Engineer: The target is the putative toxin-antitoxin system toxin component, PIN family, from Gordonibacter sp. 28C.

Target sequence: MRMRWNGRAKRARRKSSKTLTTRWKPCVLRNGRGQSMHAVIDTNVVISGVISPRSTAAFIVGLVATGDIVVCYNESIIAEYRNVARYPKLARYRIDIDAFERFLEGLADNGEYVSPPFLRVDMPDEDDRRFYEISCDTGCPIITRNHKDFPNDAFLVDPSFFARTMHATSDGLARLEP

Starting minibinder: MSFRERQREYAREIVRAALEAYEESGRDDGDPPLTREEVLANFRALFRALNGEFTEEDIWILEEIIEEFFRRRR

Computed backbone of the complex, before any changes:
């Protein structure tokens, strides 16, 4: 494993596969200046972030909006985000649908479109296959609280732990600046 | 100091800072704290996302820091 920081790392990786490794950048964990992190974000985290300001999920949604997280996405994922935001059971939160659509446009504009291959795995929850396949294809983590919804080998990051790590890393690296 | 030594030192410092911030804030209301194994799995996922691979030496360093963290928390 090698963390590489140089001026040309943003677009091409020498000796790298053109499909999987162009996103391997040292992010917020190096040198105090935030670099984008690639991730797949579970629908519940996105929706919670929109309905609960000042929550951990809202912090994560904010990182997406600023481009500090590059979301790996496709049509299936965007469609699920749209669908869940409109569930009748969530009507009491009065989600501003126009603002949510603008958020999704920004997520896609700054994000990385991924069309992963189908994986022949038994999914504990078939609705989560779309996140798992992107994560396997890209190597990025899935930000989710629902660890039991995924196969045992999935790369999962708890949203609370992720938010604390990103917050601490940003502060810590600033104090360690060379 | 070599490039790899600097990378390991940054990782060590980041892990400690993240664990301290996590202990200070915890998880969201209603969720139990992460276990030692869950914390390790989370760091492996984050470092893989940033760098792609871990050596056995990297894993040993992470485990030592995490063990020290949980040892203090009786």
């Amino acid at each position: 494993m090698r963390m590489r920081w140089n001026g040309r790392a943003k677009r091409a990786r020498r000796k790298s596969s053109k499909t999987l490794t162009t996103r391997w950048k040292p992010c917020v964990l190096r040198n105090g200046r935030g670099q984008s992190m690639h991730a797949v974000i579970d629908t519940n985290v996105v929706i919670s972030g929109v309905i609960s300001p000042r929550s951990t999920a809202a912090f994560i949604v904010g990182l997406v909006a600023t481009g500090d997280i590059v979301v790996c996405y496709n049509e299936s994922i965007i469609a699920e985000y749209r669908n869940v935001a409109r569930y009748p059971k969530l009507a009491r939160y009065r989600i501003d649908i126009d603002a949510f659509e603008r958020f999704l446009e920004g997520l896609a504009d700054n994000g990385e479109y991924v069309s992963p291959p189908f994986l022949r795995v038994d999914m504990p929850d078939e609705d989560d296959r779309r996140f798992y396949e992107i994560s396997c294809d890209t190597g990025c983590p899935i930000i989710t609280r629902n660890h039991k919804d995924f196969p045992n080998d999935a790369f999962l990051v708890d949203p609370s732990f992720f938010a604390r790590t990103m917050h601490a890393t940003s502060d810590g690296l600033a104090r360690l600046e060379p | 100091m070599s490039f790899r030594e600097r990378q390991r030192e940054y990782a060590r410092e980041i892990v400690r800072a993240a664990l301290e911030a996590y202990e200070e804030s915890g998880r969201d209301d209603g969720d139990p704290p992460l276990t030692r194994e869950e914390v390790l799995a989370n760091f492996r996922a984050l470092f893989r996302a940033l760098n792609g691979e871990f050596t056995e030496e990297d894993i040993w360093i992470l485990e030592e820091i995490i063990e020290e963290f949980f040892r203090r928390r009786r």

Analyst: The structures and binding effects discussed here all come from computation rather than measurement.

Engineer: The first candidate is A18Y/R48P/D58W. In the binder, A18 in helix 1 rests on target T165, R48 in helix 2 lies against target F155, and D58 in helix 3 has no steady partner. In which direction do these substitutions push binding?

Analyst: Downward, by prediction, so the starting design remains the parent sequence. The candidate cannot be placed reliably on the target. Tyrosine may crowd a small space and proline may disrupt helix 2, but their effects cannot be separated.

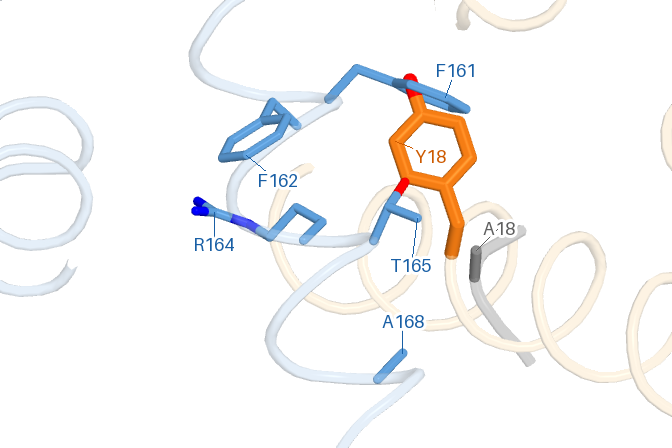
A18Y near target F161, R164 and T165, with the old side chain gray, the new one orange and target residues blue. Here and below, any dashes link polar atoms that lie close in one sampled model; the discussion ignores those that don't recur across predictions.

Engineer: Binder D28, in the loop after helix 1, hydrogen-bonds to target T56 and, through its backbone, to target S160. What's the binding outcome of D28A?

Analyst: A predicted reduction, with no dependable bound arrangement. Alanine's side chain cannot hydrogen-bond, so it probably gives up the link to target T56.

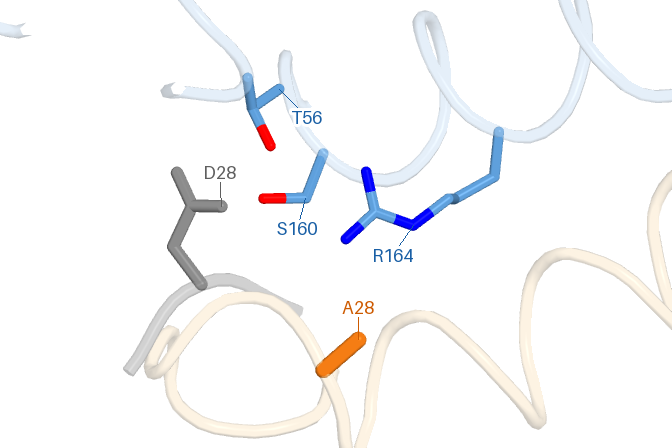
D28A beside target T56, S160 and R164.

Engineer: Along binder helix 2, V39 touches target F161, L46 touches target V157, F161, F162 and T165, and L50 touches target C27 and L29. Is V39R/L46V/L50F a poorer binder than the parent sequence?

Analyst: Yes, it is predicted to be poorer, and its placement is uncertain. A charge, a shorter side chain and a bulkier one all arrive at a largely hydrophobic surface, and any of them could spoil the fit.

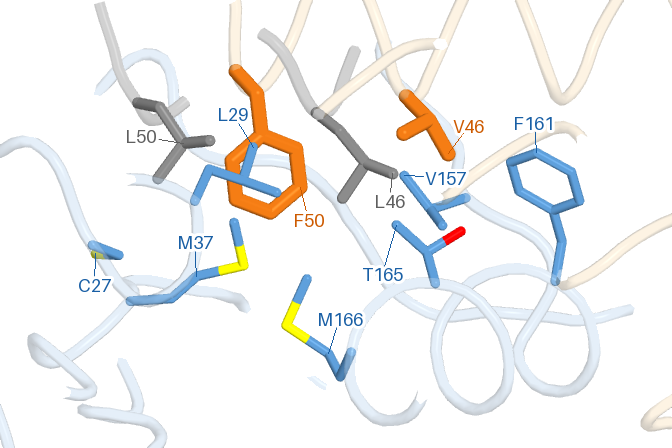
L50F and L46V among target C27, L29, M37, V157 and F161.

Engineer: Binder D58, in helix 3, has no lasting contact with the target. Which direction does binding move with D58N?

Analyst: Nowhere; predicted binding stays about flat, and the parent sequence is kept. The binder shifts, but asparagine finds no partner either, suggesting that this charge matters little.

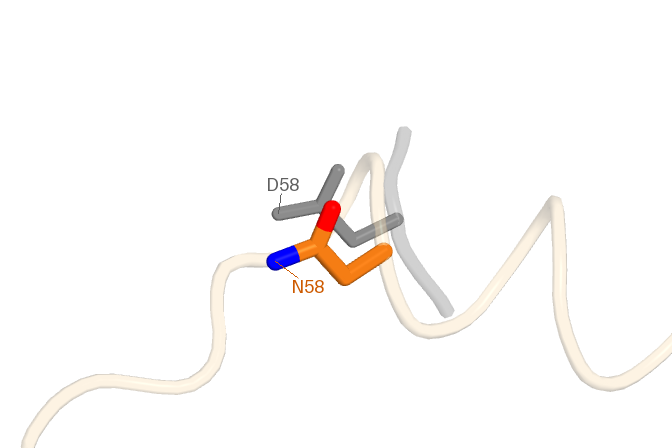
D58N, with no target residue close enough to draw.

Engineer: In binder helix 2, F43 lies against target F161, while F47 and the following loop's G52 have no regular partners. In which direction does F43R/F47E/G52K push binding?

Analyst: Downward in the prediction, which offers no trustworthy pose. Trading two aromatic residues for charged ones might harm the interface or the binder's own core, though no single substitution can be blamed.

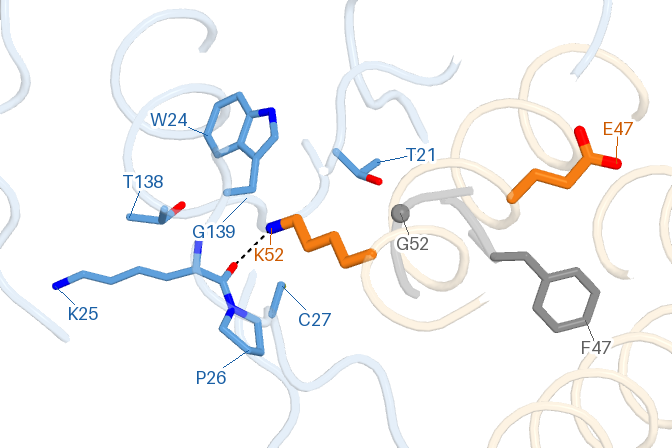
G52K and F47E near target W24, P26, C27 and G139.

Engineer: Binder Q7, in helix 1, makes no consistent target contact. What's the binding outcome of Q7R?

Analyst: A predicted improvement, and this becomes the parent sequence. Arginine has no steady partner either. The binder repositions, with its L46 gaining target M166 and losing target V157, but the contacts don't clearly explain the gain.

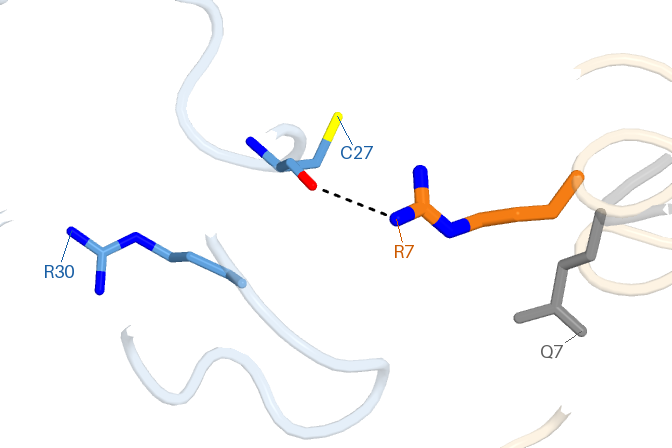
Q7R with target C27 and R30.

Engineer: Binder R48, in helix 2, leans on target F155. Is R48A a poorer binder than the new parent sequence?

Analyst: Yes, poorer as modelled, with no settled position on the target. A methyl group probably cannot cover that aromatic ring as the long arginine does.

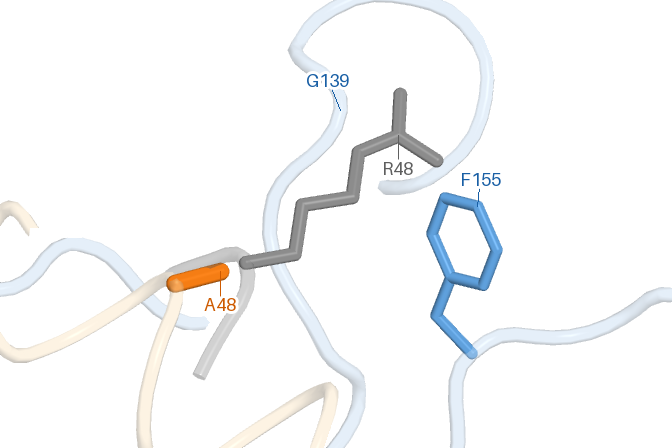
R48A beside target G139 and F155.

Engineer: At that same contact with target F155, which direction does binding move with R48H?

Analyst: Downward, as computed, so arginine stays. The pose is too uncertain to show what histidine touches. In this sequence, at least, its ring does not appear to replace what arginine provides.

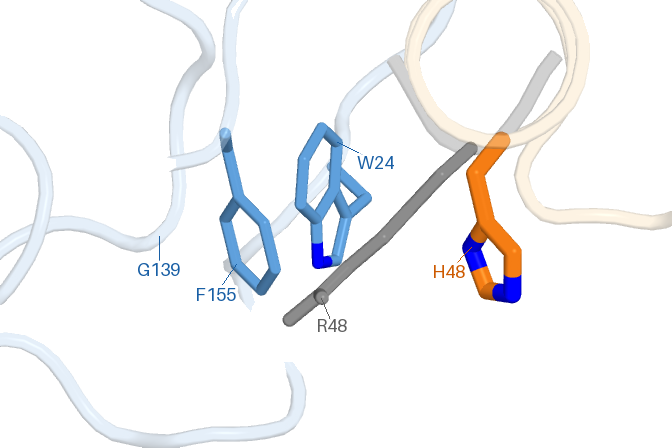
R48H with target W24, G139 and F155.

Engineer: Binder D29 sits in the loop after helix 1 without a stable target contact. In which direction does D29Y push binding?

Analyst: Downward is the prediction, and no reliable complex emerges. No lost contact explains this; aspartate may help shape the loop, or tyrosine may be too bulky there.

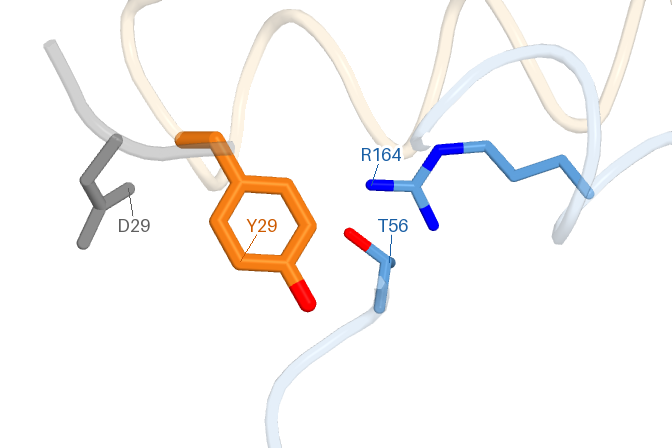
D29Y near target T56 and R164.

Engineer: In the current parent sequence, loop residue D28 rests against target T56 and hydrogen-bonds to both target T56 and S160. What's the binding outcome of D28S?

Analyst: A large predicted reduction, with the binding geometry unresolved. Serine can hydrogen-bond, but one short, neutral hydroxyl is probably unable to bridge these partners as a carboxylate does.

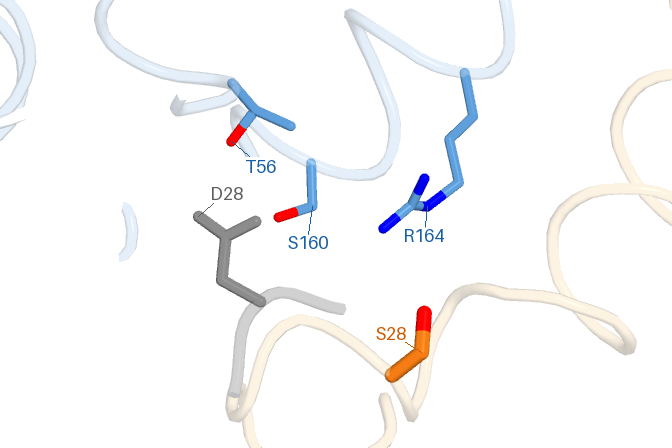
D28S beside target T56, S160 and R164.

Engineer: Binder Y22, in helix 1, sits against target F161. Is Y22R a poorer binder than the parent sequence?

Analyst: Yes, it is expected to be poorer, and its contacts cannot be assigned. It likely sacrifices aromatic packing while bringing a positive charge near target R164.

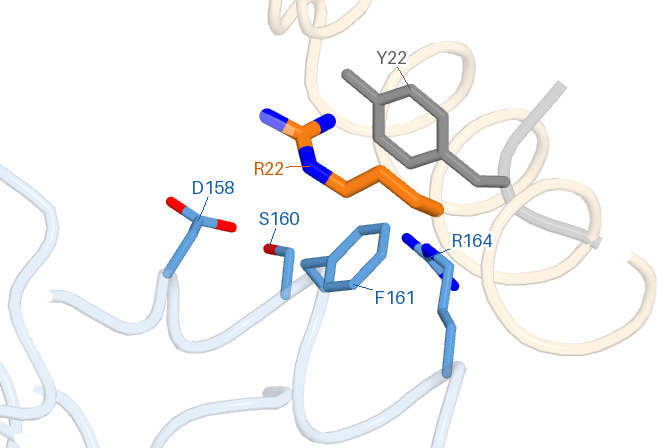
Y22R among target D158, S160, F161 and R164.

Engineer: Binder R27, in the loop, forms a salt bridge with target D158 and touches target S160. Which direction does binding move with R27T?

Analyst: Sharply downward in the prediction, without a credible pose. Threonine has neither the charge nor the reach for that salt bridge, which plausibly anchors the loop.

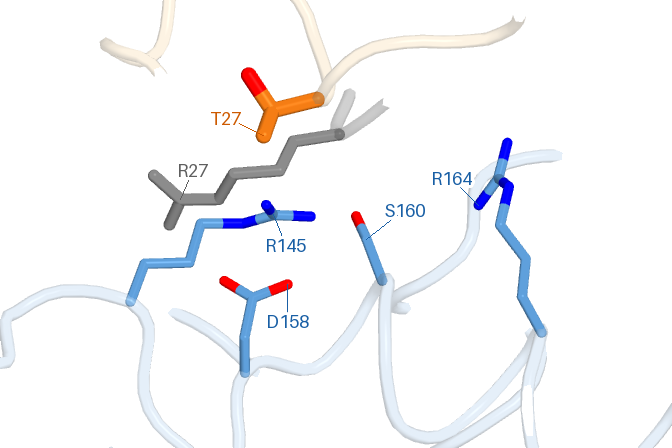
R27T with target R145, D158, S160 and R164.

Engineer: Returning to binder D28 and its hydrogen bonds to target T56 and S160, in which direction does D28Q push binding?

Analyst: Downward, by computation, and the placement is again doubtful. With alanine, serine and glutamine all falling short, the site seems to favor aspartate's combination of length and negative charge.

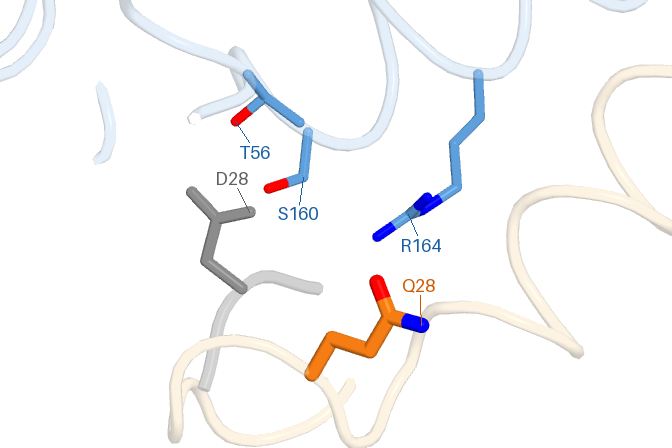
D28Q beside target T56, S160 and R164.

Engineer: Binder A21, in helix 1, only grazes target R164. In helix 2, N42 touches target V157 and F161 and hydrogen-bonds to the backbone of target D158, while R48 meets target F155. What's the binding outcome of A21L/N42S/R48H?

Analyst: A predicted improvement, so all three enter the parent sequence. Leucine packs against target R164, serine keeps asparagine's contacts, and histidine lies on target F155. As the pose adjusts, binder S25 gains a hydrogen bond to target R164, binder D28 gains one to the backbone of target T56, and binder E38 reaches target H147.

Since R48H alone is unfavorable, the other substitutions may outweigh it or create a pose that suits histidine. Their individual shares are unknown.

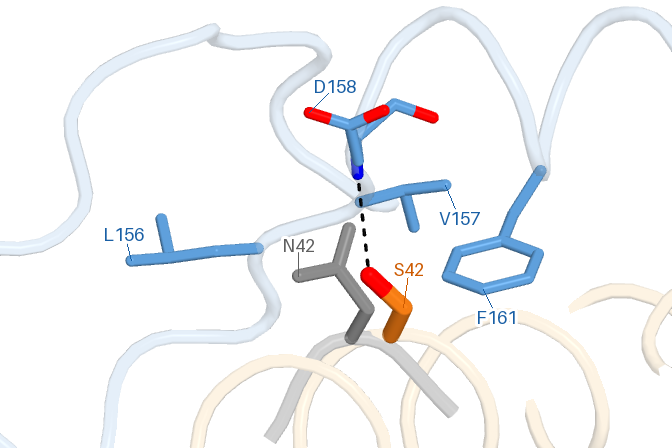
N42S with target L156, V157, D158 and F161.

Engineer: The binder's loop residue D29 now brushes target R145. Is D29Y a poorer binder than this parent sequence?

Analyst: Yes, far poorer by prediction, with no convincing docked position. Losing a negative charge near target R145 may contribute, but tyrosine is also unfavorable without that contact, so loop shape or bulk may matter too.

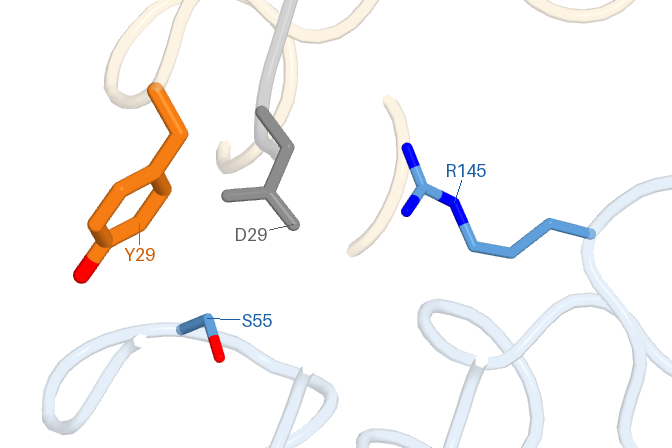
D29Y near target S55 and R145.

Engineer: Binder F43, in helix 2, contacts target F161. Which direction does binding move with F43V?

Analyst: Strongly upward, as predicted, and it is carried forward. Valine still touches target F161. The binder resettles, losing the hydrogen bond from its S25 to target R164 and bringing its R27 near the like-charged target R145. Neither change explains a gain; perhaps a smaller hydrophobic side chain lets the helix seat better.

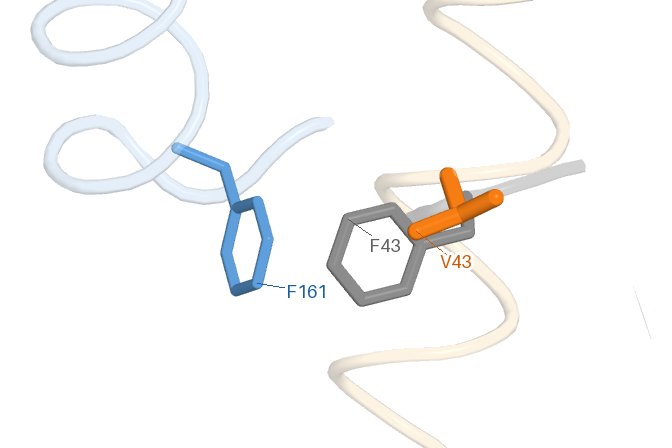
F43V beside target F161.

Engineer: Binder E23, late in helix 1, has no persistent target partner. In which direction does E23G push binding?

Analyst: Upward in the model, so it joins the parent sequence. Glycine makes no steady contact either, and binder L21 loses a contact with target H167. The contacts leave the gain unexplained, though glycine might ease the turn into the loop.

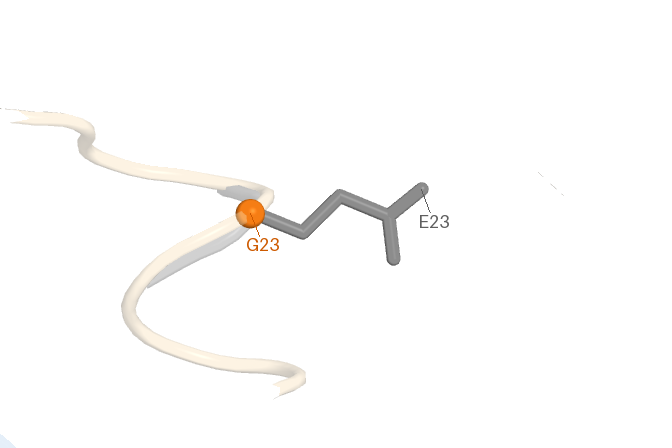
E23G, with no target residue near enough to show.

Engineer: Which design is best overall?

Analyst: The one carrying Q7R/A21L/E23G/N42S/F43V/R48H. It is predicted to bind far better than the start, and its interface is modelled with confidence.

Final sequence: MSFRERRREYAREIVRAALELYGESGRDDGDPPLTREEVLASVRALFHALNGEFTEEDIWILEEIIEEFFRRRR

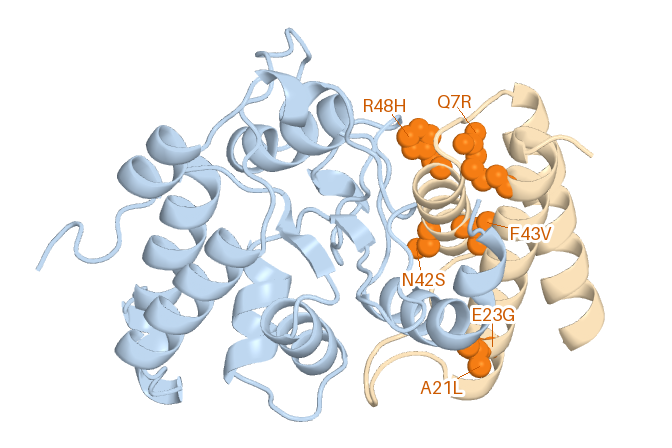
The final complex, with the target pale blue, the binder pale orange and side chains that differ from the start as orange spheres.

Engineer: What does this target want from a binder?

Analyst: The predictions favor a mostly hydrophobic cluster around target F161, supplied by binder L19, Y22, L34, V39, V43 and L46. Valine suits position 43 much better than phenylalanine. Beside it, the small polar S42 hydrogen-bonds to the backbone of target D158. Binder R44, A45, H48 and F54 surround target F155, while binder A18 and L21 lie against target R164. Binder Y10, E13 and I14 extend the interface along the target's last helical stretch, though no candidate tests them.

In the binder's loop, the predictions favor specific charged residues: R27 pairing with target D158, D28 hydrogen-bonding to target T56, and aspartate over tyrosine at 29. Binder D31 adds an untested salt bridge to target R145.

They argue against neutral replacements at binder positions 27 to 29, arginine at 22, and alanine or histidine as a lone change at 48. Proline in helix 2 and new charges on its hydrophobic face also look unfavorable, although that evidence comes only from combined substitutions.